# Reading a nanobody interface with a GP-PDE domain-containing protein

The target is a GP-PDE domain-containing protein: MNRLRMTPQTARIAGHRGYSTAAPENTLAAFRMARDVGGKGVTCETDLALTKDGEMVLIHDKTVDRTTNGRGLVRNMTYSEIAQLDAGSWFDEAFAGERIPRLREALDLAEELDIIYQLELKIYDQNNIIFSKLREMIDELNCSHRLQFSSFDFVQLKAVKEAIPEVPTVGLSHSRLIEPGAVALEANMDAMNLEIQHFASGEAHQLHKDGIAVFLHVPRPELLESLKTYGIDVEAQVVSWARSLLFLPQTRSRKKNHLPTGSIL

The starting nanobody, numbered sequentially rather than by an antibody scheme: QWQLVESGGGLVQAGGSLRLSCTASGFTYPPLFMGWYRQTAGNEREWVAFIVIERLAYYADSVKGRFTISRDNAKNTVYLQMNSLKPEDTAVYYCATRDPYDPRHKSWGQGTPVTVSS

The predicted pose of the binder on its target:
């Protein structure tokens, strides 16, 4: 008898940089498409960057070169310069005219369409600036329920949880951690991302015993057989476009900062 | 190895209709993206339409309202219904899918020619 079971009704699905298999990554088009495929409350992973003049924008790389018609470091360009770039044609002419979005524009879309963003924090040496700007935007837009923060830097993740405690936090790691529960509790995480190739049900149960949700990263459809060996039965369409599957804890202990529906439960 | 086979092209009078088909095979999972592109002599291929899953259709402005893309997942087949055809629609029509690991990489069919006479 399977002890971990996921159904479409209980899963929370994260699109990687939006629905990036069919739309240009980190654009409003990719987020709209993720919403169209995944339904209300879909989670879209995306990447935070900061322009020269302090605008928060969504782009994965430090440069604009790979995903736009421009060249240069994001941190050396003003938002006015960023706003003129075509962020769609690199992917397909069908998306000519897509732009690098501001975080504000993405959050406006999330309010309209019922999207949640898992916002990856990857500027590790400007926490004071980044957290202050996020705090201000969240207060202005009343949008904390539309956000999760993720990071590979667990020190940063602990710090952002202290600065903005109402937003859930997600630990990212490519390494298999010896004591993932201890790490998650020390950083006061709400969830941890585990790679499927390192997945062991005991680690997921350990995290759940502490009230920590598990995102299971499944990068390739052929790994479905691995899911079945763990007793996880997920529809093929979900796996082929989703990058992470969310497993909610069965509840043994609850943190006061556990967030409601439409985010990590 | 993905294989795409187009069919349904031919000669048609302006104002007429054609239905193109593209059947995909050789994959472990059904492709989530299937699209149509067209090419005239001496030019680059241009986008016409694509469908994501069985229901999310997107069209180039030049064909919007005249062409309809649809999909039968049971047959792994995508269709392009082309109505109100114009001489400007004359081209070789190609079916494409995207690599789920590198969406910029497309796999292409051999193409099916469409000629619209005035």
């Amino acid at each position: 008898m399977n002890r971990l079971r996921m159904t479409p009704q209980t899963a929370r699905i994260a699109g990687h940089r939006g629905y990036s298999t069919a739309a240009p990554e980190n654009t409003l088009a990719a987020f709209r498409m993720a919403r169209d495929v995944g339904g209300k409350g879909v989670t879209c992973e995306t990447d935070l960057a900061l322009t020269k003049d302090g605008e928060m924008v969504l782009i994965h790389d430090k440069t604009v070169d790979r995903t736009t018609n421009g060249r240069g470091l994001v941190r050396n360009m003003t938002y006015s310069e960023i706003a003129q770039l075509d962020a769609g044609s690199w992917f397909d002419e069908a998306f000519a005219g897509e732009r690098i979005p501001r975080l504000r524009e993405a959050l406006d879309l999330a309010e309209e369409l019922d999207i949640i963003y898992q916002l990856e924090l990857k500027i590790y040496d400007q926490n004071n600036i980044i957290f202050s700007k996020l705090r201000e935007m969240i207060d202005e837009l009343n949008c904390s329920h539309r956000l999760q923060f993720s990071s590979f830097d667990f020190v940063q993740l602990k710090a952002v949880k202290e600065a903005i405690p109402e937003v859930p936090t997600v630990g990212l790691s490519h390494s298999r951690l010896i004591e993932p529960g201890a790490v998650a509790l020390e950083a006061n995480m709400d969830a941890m991302n585990l790679e499927i190739q390192h997945f062991a049900s005991g680690e997921a149960h350990q995290l759940h015993k502490d009230g920590i949700a598990v995102f299971l990263h499944v990068p390739r459809p052929e790994l479905l057989e691995s899911l079945k060996t763990y007793g996880i039965d997920v529809e093929a369409q979900v796996v082929s476009w989703a990058r992470s599957l969310l497993f909610l804890p069965q509840t043994r202990s609850r943190k006061k900062n556990h967030l409601p529906t439409g985010s990590i439960l | 190895q993905w294989q795409l086979v187009e069919s349904g092209g031919g000669l048609v009078q302006a104002g007429g209709s054609l239905r193109l088909s593209c059947t995909a095979s050789g994959f472990t999972y059904p492709p989530l993206f299937m699209g149509w592109y067209r090419q005239t002599a001496g030019n680059e291929r241009e986008w016409v339409a694509f469908i994501v899953i069985e229901r999310l259709a997107y069209y180039a402005d030049s064909v919007k309202g005249r062409f309809t893309i649809s999909r039968d997942n049971a047959k792994n087949t995508v269709y392009l219904q082309m109505n109100s055809l114009k001489p400007e629609d004359t081209a070789v029509y190609y079916c494409a899918t995207r690599d789920p690991y590198d969406p910029r990489h497309k796999s292409w069919g051999q193409g099916t020619p469409v000629t619209v006479s005035s």

All structures and effects described here come from a predictive model, and real binding may differ.

## CDR2 and CDR1 against the target's helices

Round 1 makes R55I in CDR2, where the arginine hydrogen-bonds to the backbone of target D36. The result is a large predicted loss, and the model cannot place the variant reliably. Isoleucine cannot make that bond, but its branched side chain may also suit the loop's shape poorly.

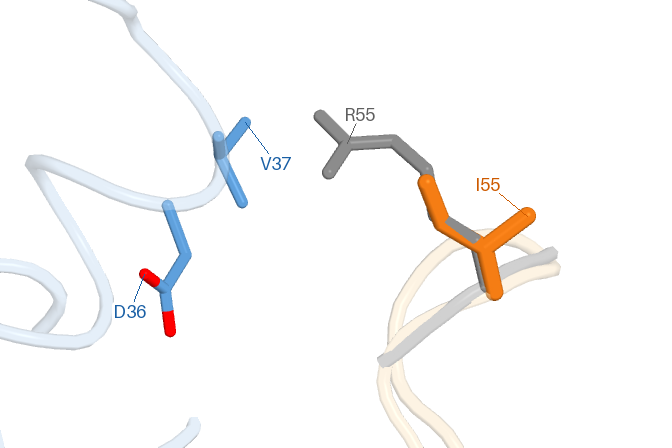
R55I near target D36 and V37, with the old side chain gray, the new one orange and target residues blue. Dashes in these pictures mark polar contacts in a single prediction; the text follows the consensus of the predictions, so the two can differ.

Round 2 is L32V+L56V. In CDR1, L32 rests on target S240 and W241; in CDR2, L56 lies against target D36. The pair is computed to be favorable and enters the parent sequence, the best design so far and the basis for the next round. V32 keeps target S240 and trades W241 for Y19, while V56 stays on target D36. Shorter side chains may seat more easily here, though neither substitution can be credited alone.

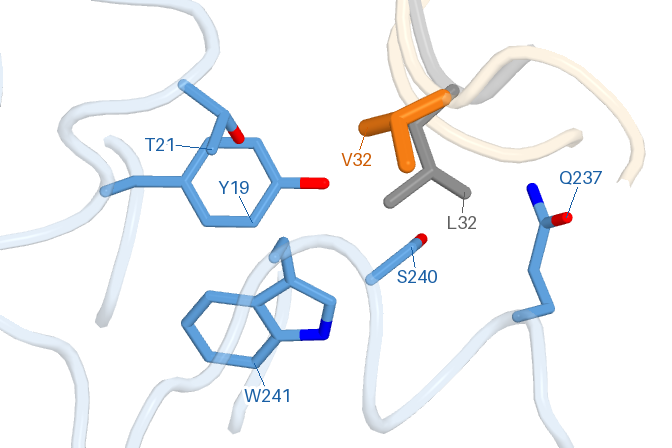
L32V among target Y19, S240 and W241.

## The target's F91 and D92 loop and the surface around Y19

In round 3, R98F replaces a CDR3 arginine that contacts target F91 and D92 and forms a salt bridge with the latter. A large predicted loss follows. F98 still touches both target residues, so the likely cost is exchanging a positive, hydrogen-bonding group for a nonpolar ring beside an acid.

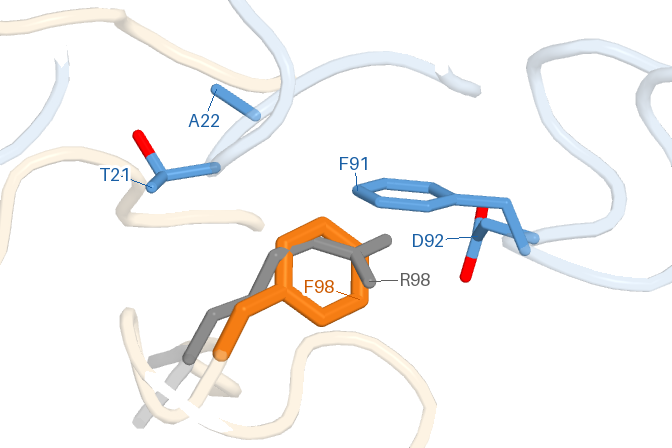
R98F beside target F91 and D92.

Round 4, I53E+R98K, changes the same arginine along with a CDR2 isoleucine that only grazes target Y19, V37, Q237 and W241. The prediction is essentially unchanged, and the parent sequence stays. E53 hydrogen-bonds to target Y19 and contacts V37. K98 lacks the salt bridge but bonds to the backbone of target F91. Keeping a positive charge may be enough, or E53 may offset a cost.

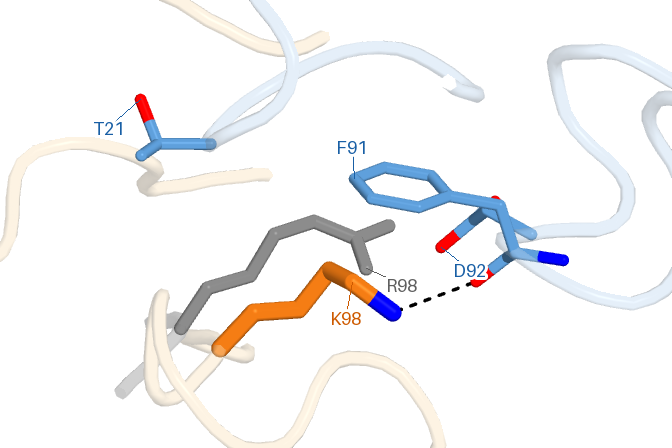
R98K with target T21, F91 and D92.

Round 5 tries V32L+V52W. V32 touches target Y19 and S240, and V52 in CDR2 sits against target Y19 and M33. This is computed to be strongly unfavorable, with no dependable binding arrangement. Since the starting design accommodates L32, the bulky tryptophan is the likelier cause.

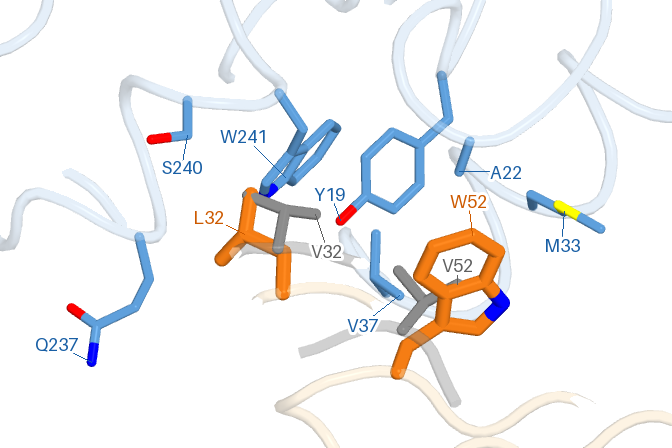
V32L+V52W near target Y19, M33 and S240.

Round 6 is Y58M+R98I. In CDR2, Y58 leans on target M33 and hydrogen-bonds to D36, while R98 pairs with target D92. The predicted loss is large. M58 scarcely reaches the target, and I98 retains only target F91. Losing polar interactions with both aspartates probably outweighs the packing gained elsewhere.

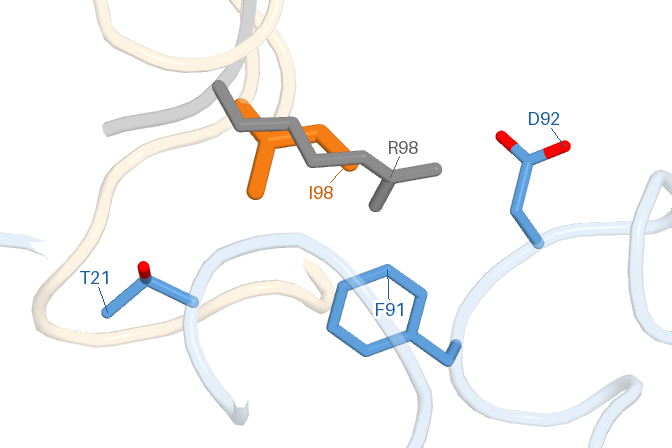
R98I next to target T21, F91 and D92.

## CDR3 and the target surface around T21 and A22

Round 7 makes V32F+P100T, changing the valine on target Y19 and S240 and a CDR3 proline that brushes target T21 and R243. The combination is computed to be unfavorable. F32 contacts target T21 and S240 but leaves Y19, and T100 only skims target S240. The ring may be too large, or the loop may miss proline's stiffness.

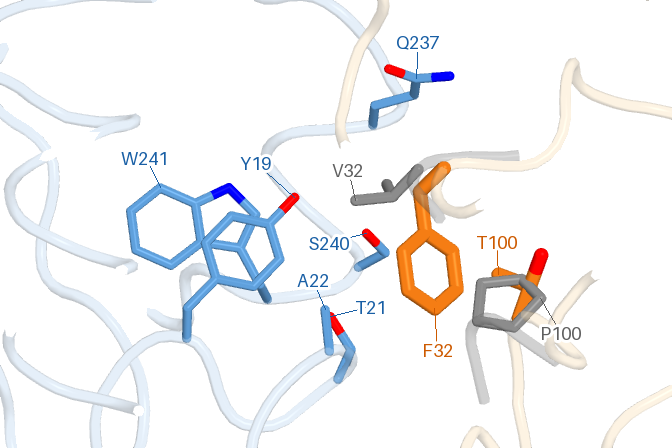
V32F+P100T with target Y19, T21 and S240.

In round 8, R98Y+P103I alters the arginine paired with target D92 and a proline resting on target T21 and F91. It brings a large predicted loss. Y98 touches target F91 and bonds to the T21 backbone, but no longer engages D92. I103 lies on target W90 and F91, while binder R104 loses its contact with target W90. As in round 3, removing the charge is a plausible cause.

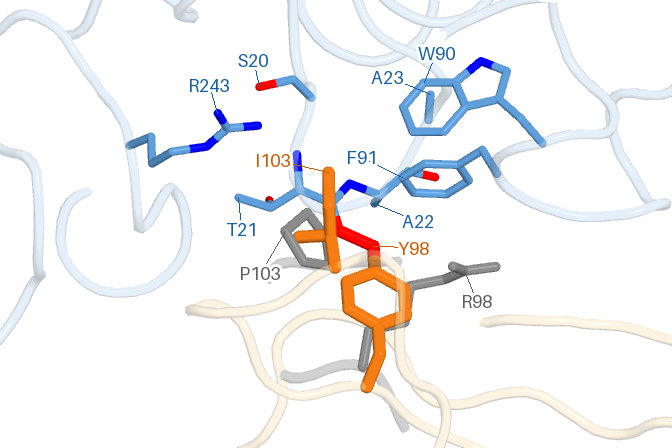
R98Y+P103I around target T21, W90 and F91.

Round 9 is Y101R+P103V. Y101 lies against target R220 and hydrogen-bonds to E222, and P103 touches target T21 and F91. The pair is computed to be highly unfavorable. V103 preserves the proline's contacts, but R101 finds no lasting partner and the nanobody shifts. Repulsion from target R220 may contribute, as may a looser loop without proline.

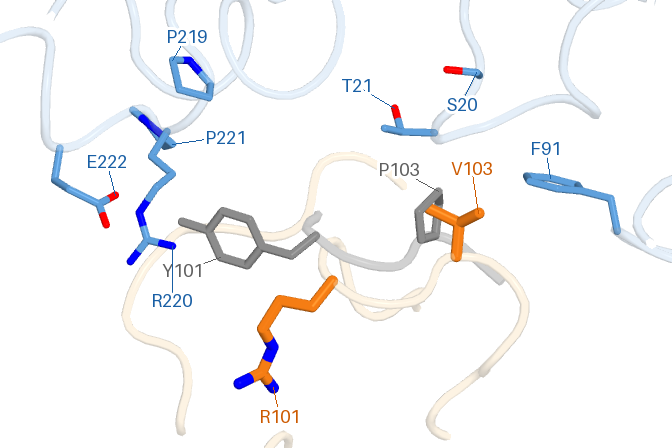
Y101R+P103V with target T21, F91, R220 and E222.

Round 10, I53D+Y101E, replaces the lightly engaged I53 and the tyrosine on target R220 and E222. The computed effect is about neutral, and neither substitution is kept. D53 contacts target V37 and hydrogen-bonds to Q237, whereas E101 sits near the like charge of target E222. A benefit and a penalty may cancel, or both positions may simply be tolerant.

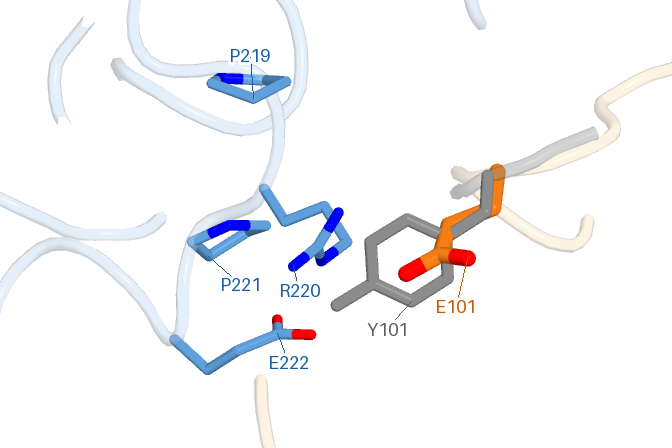
Y101E near target R220, P221 and E222.

Round 11 makes F33Q+D102E. F33 in CDR1 touches target A22, while D102 in CDR3 has no consistent target contact. This gives a predicted gain, and both substitutions join the parent sequence. Q33 still touches target A22 and adds a hydrogen bond to its backbone; E102 remains unengaged, and binder R104 picks up target F91. An amide suits exposed loop backbone, which makes Q33 an attractive explanation, although it is not tested alone.

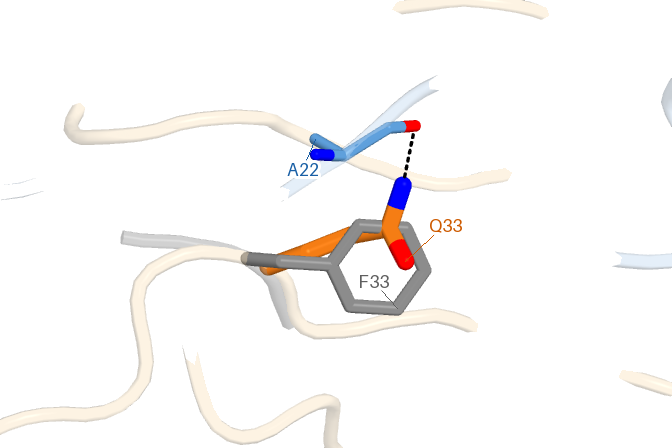
F33Q beside target A22.

## CDR2 and the target's aspartates

Round 12 is Y58R+K106D. Y58 contacts target M33 and D36, and K106 in CDR3 forms a salt bridge with target D92. The outcome is a large predicted loss, with no trustworthy model of the complex. Placing an acid where lysine meets target D92 probably creates repulsion, and losing the tyrosine ring may add to the cost.

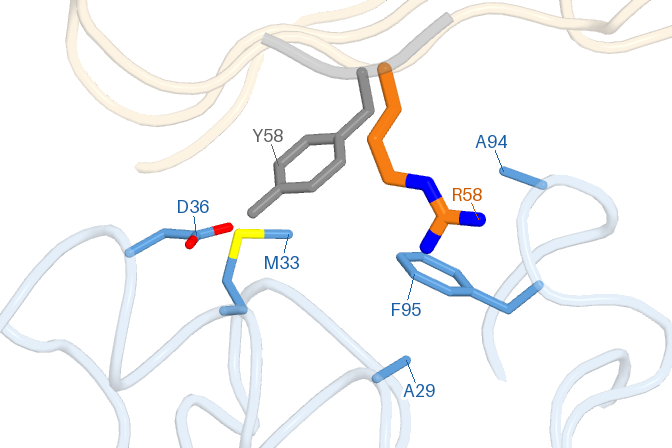
Y58R near target M33, D36 and F95.

Round 13 tries Q33V+V56Y. Q33 bonds to the backbone of target A22, and V56 rests on target D36 and V37. Together they are computed to be unfavorable. V33 touches target A22 without the hydrogen bond, while Y56 keeps its neighbors and bonds to the backbone of target D36. The new bond may not repay the lost one, or tyrosine may be too bulky here.

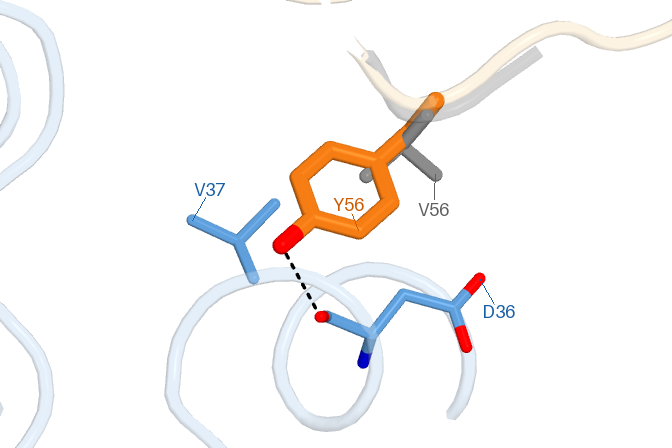
V56Y against target D36 and V37.

Round 14 makes R55G alone. In the current parent sequence, R55 has no stable contact with the target. The substitution yields a predicted gain and is carried forward. G55 makes no contact either, but binder E54 gains a hydrogen bond to target Y19, and binder V32 and I53 both gain contact with target S240. Glycine allows backbone angles that isoleucine resists, so an effect on loop shape would fit both this round and round 1.

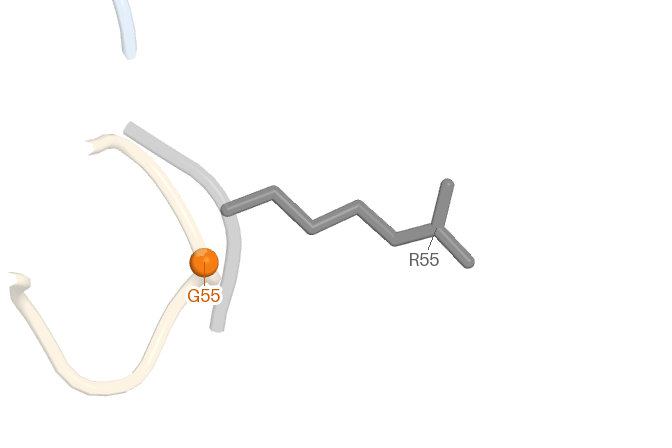
R55G, with no target residue close enough to be drawn.

Round 15 is E54H+K106N. E54 hydrogen-bonds to target Y19, S240 and W241, while K106 pairs with target D92. The predicted loss is large. H54 keeps the bond to target Y19 and adds one to the Q237 backbone, but loses those to S240 and W241. N106 reduces the salt bridge to a hydrogen bond. Both sites remain in contact, which suggests that the original charge or bonding pattern matters at one or both.

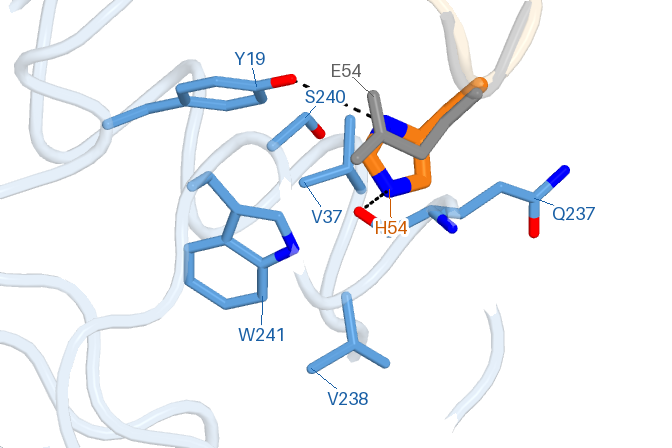
E54H among target Y19, Q237, S240 and W241.

In round 16, Y58P+P100G replaces the tyrosine on target M33 and D36 and the proline that lightly meets target T21 and A242. This is computed to be very unfavorable. P58 has no steady partner, and G100 only grazes target T21. The missing tyrosine contacts are a likely cause, though proline could also distort the strand and glycine could loosen CDR3.

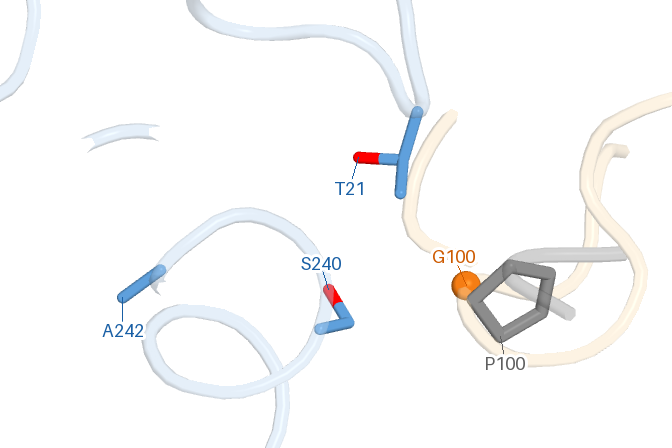
P100G near target T21, S240 and A242.

Round 17 makes V52Y+I53V, where V52 touches target Y19 and I53 touches target S240. A large predicted loss results. Y52 reaches target Y19, A22 and M33 and bonds to the A22 backbone, but V53 disengages. Binder F50 also loses target M33, and binder Y37 loses its packing against target D92. As with tryptophan in round 5, a large ring at position 52 may displace its neighbors.

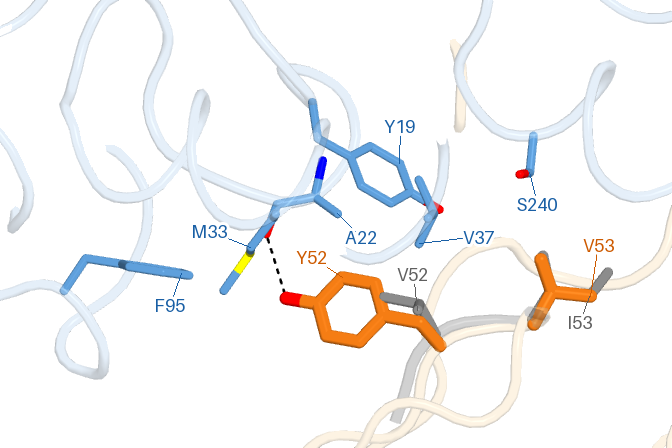
V52Y+I53V with target Y19, A22, M33 and S240.

## The whole interface

The best design is the parent sequence from round 14, carrying L32V+F33Q+R55G+L56V+D102E. It shows a large predicted gain over the start, and its interface is modelled with confidence.

Its sequence is: QWQLVESGGGLVQAGGSLRLSCTASGFTYPPVQMGWYRQTAGNEREWVAFIVIEGVAYYADSVKGRFTISRDNAKNTVYLQMNSLKPEDTAVYYCATRDPYEPRHKSWGQGTPVTVSS

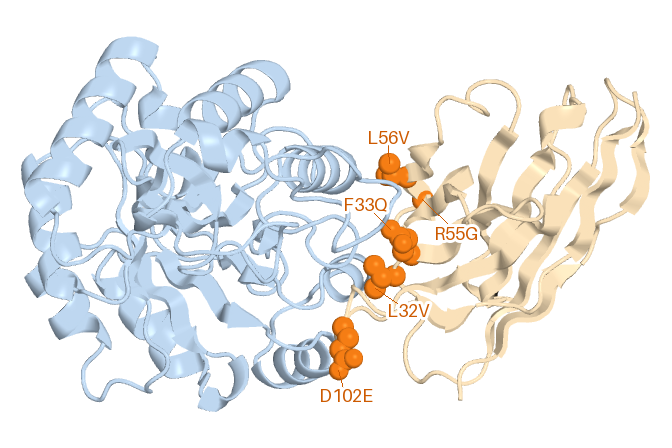
The final complex, with the target pale blue, the binder pale orange and side chains that differ from the start as orange spheres.

At the target's W90 to D92 loop, the predictions favor positive charge. Binder R98 and K106 form salt bridges with target D92, framework Y37 hydrogen-bonds to it, and binder P103 and R104 cover target F91 and W90. Nearby, binder W47 rests on target E93 and A94, binder F50 on target M33 and F95, and binder Y58 combines packing on target M33 with a bond to D36.

Around target Y19 and A22, they favor compact side chains and well-placed polar groups: valines at binder positions 32 and 52, glutamine at 33 for the target A22 backbone, and glutamate at 54 for target Y19, S240 and W241. Glycine at binder position 55 and valine at 56 appear to suit the adjoining loop. Binder I53 and Y101 make contacts too, but can be replaced together by acids with little computed change.

The predictions argue against uncharged residues at binder position 98, removing the positive charge at 106, large rings at 32 or 52, and giving up the tyrosine at 58. Of these, only position 98 is tested by a single substitution, so the other warnings are less certain.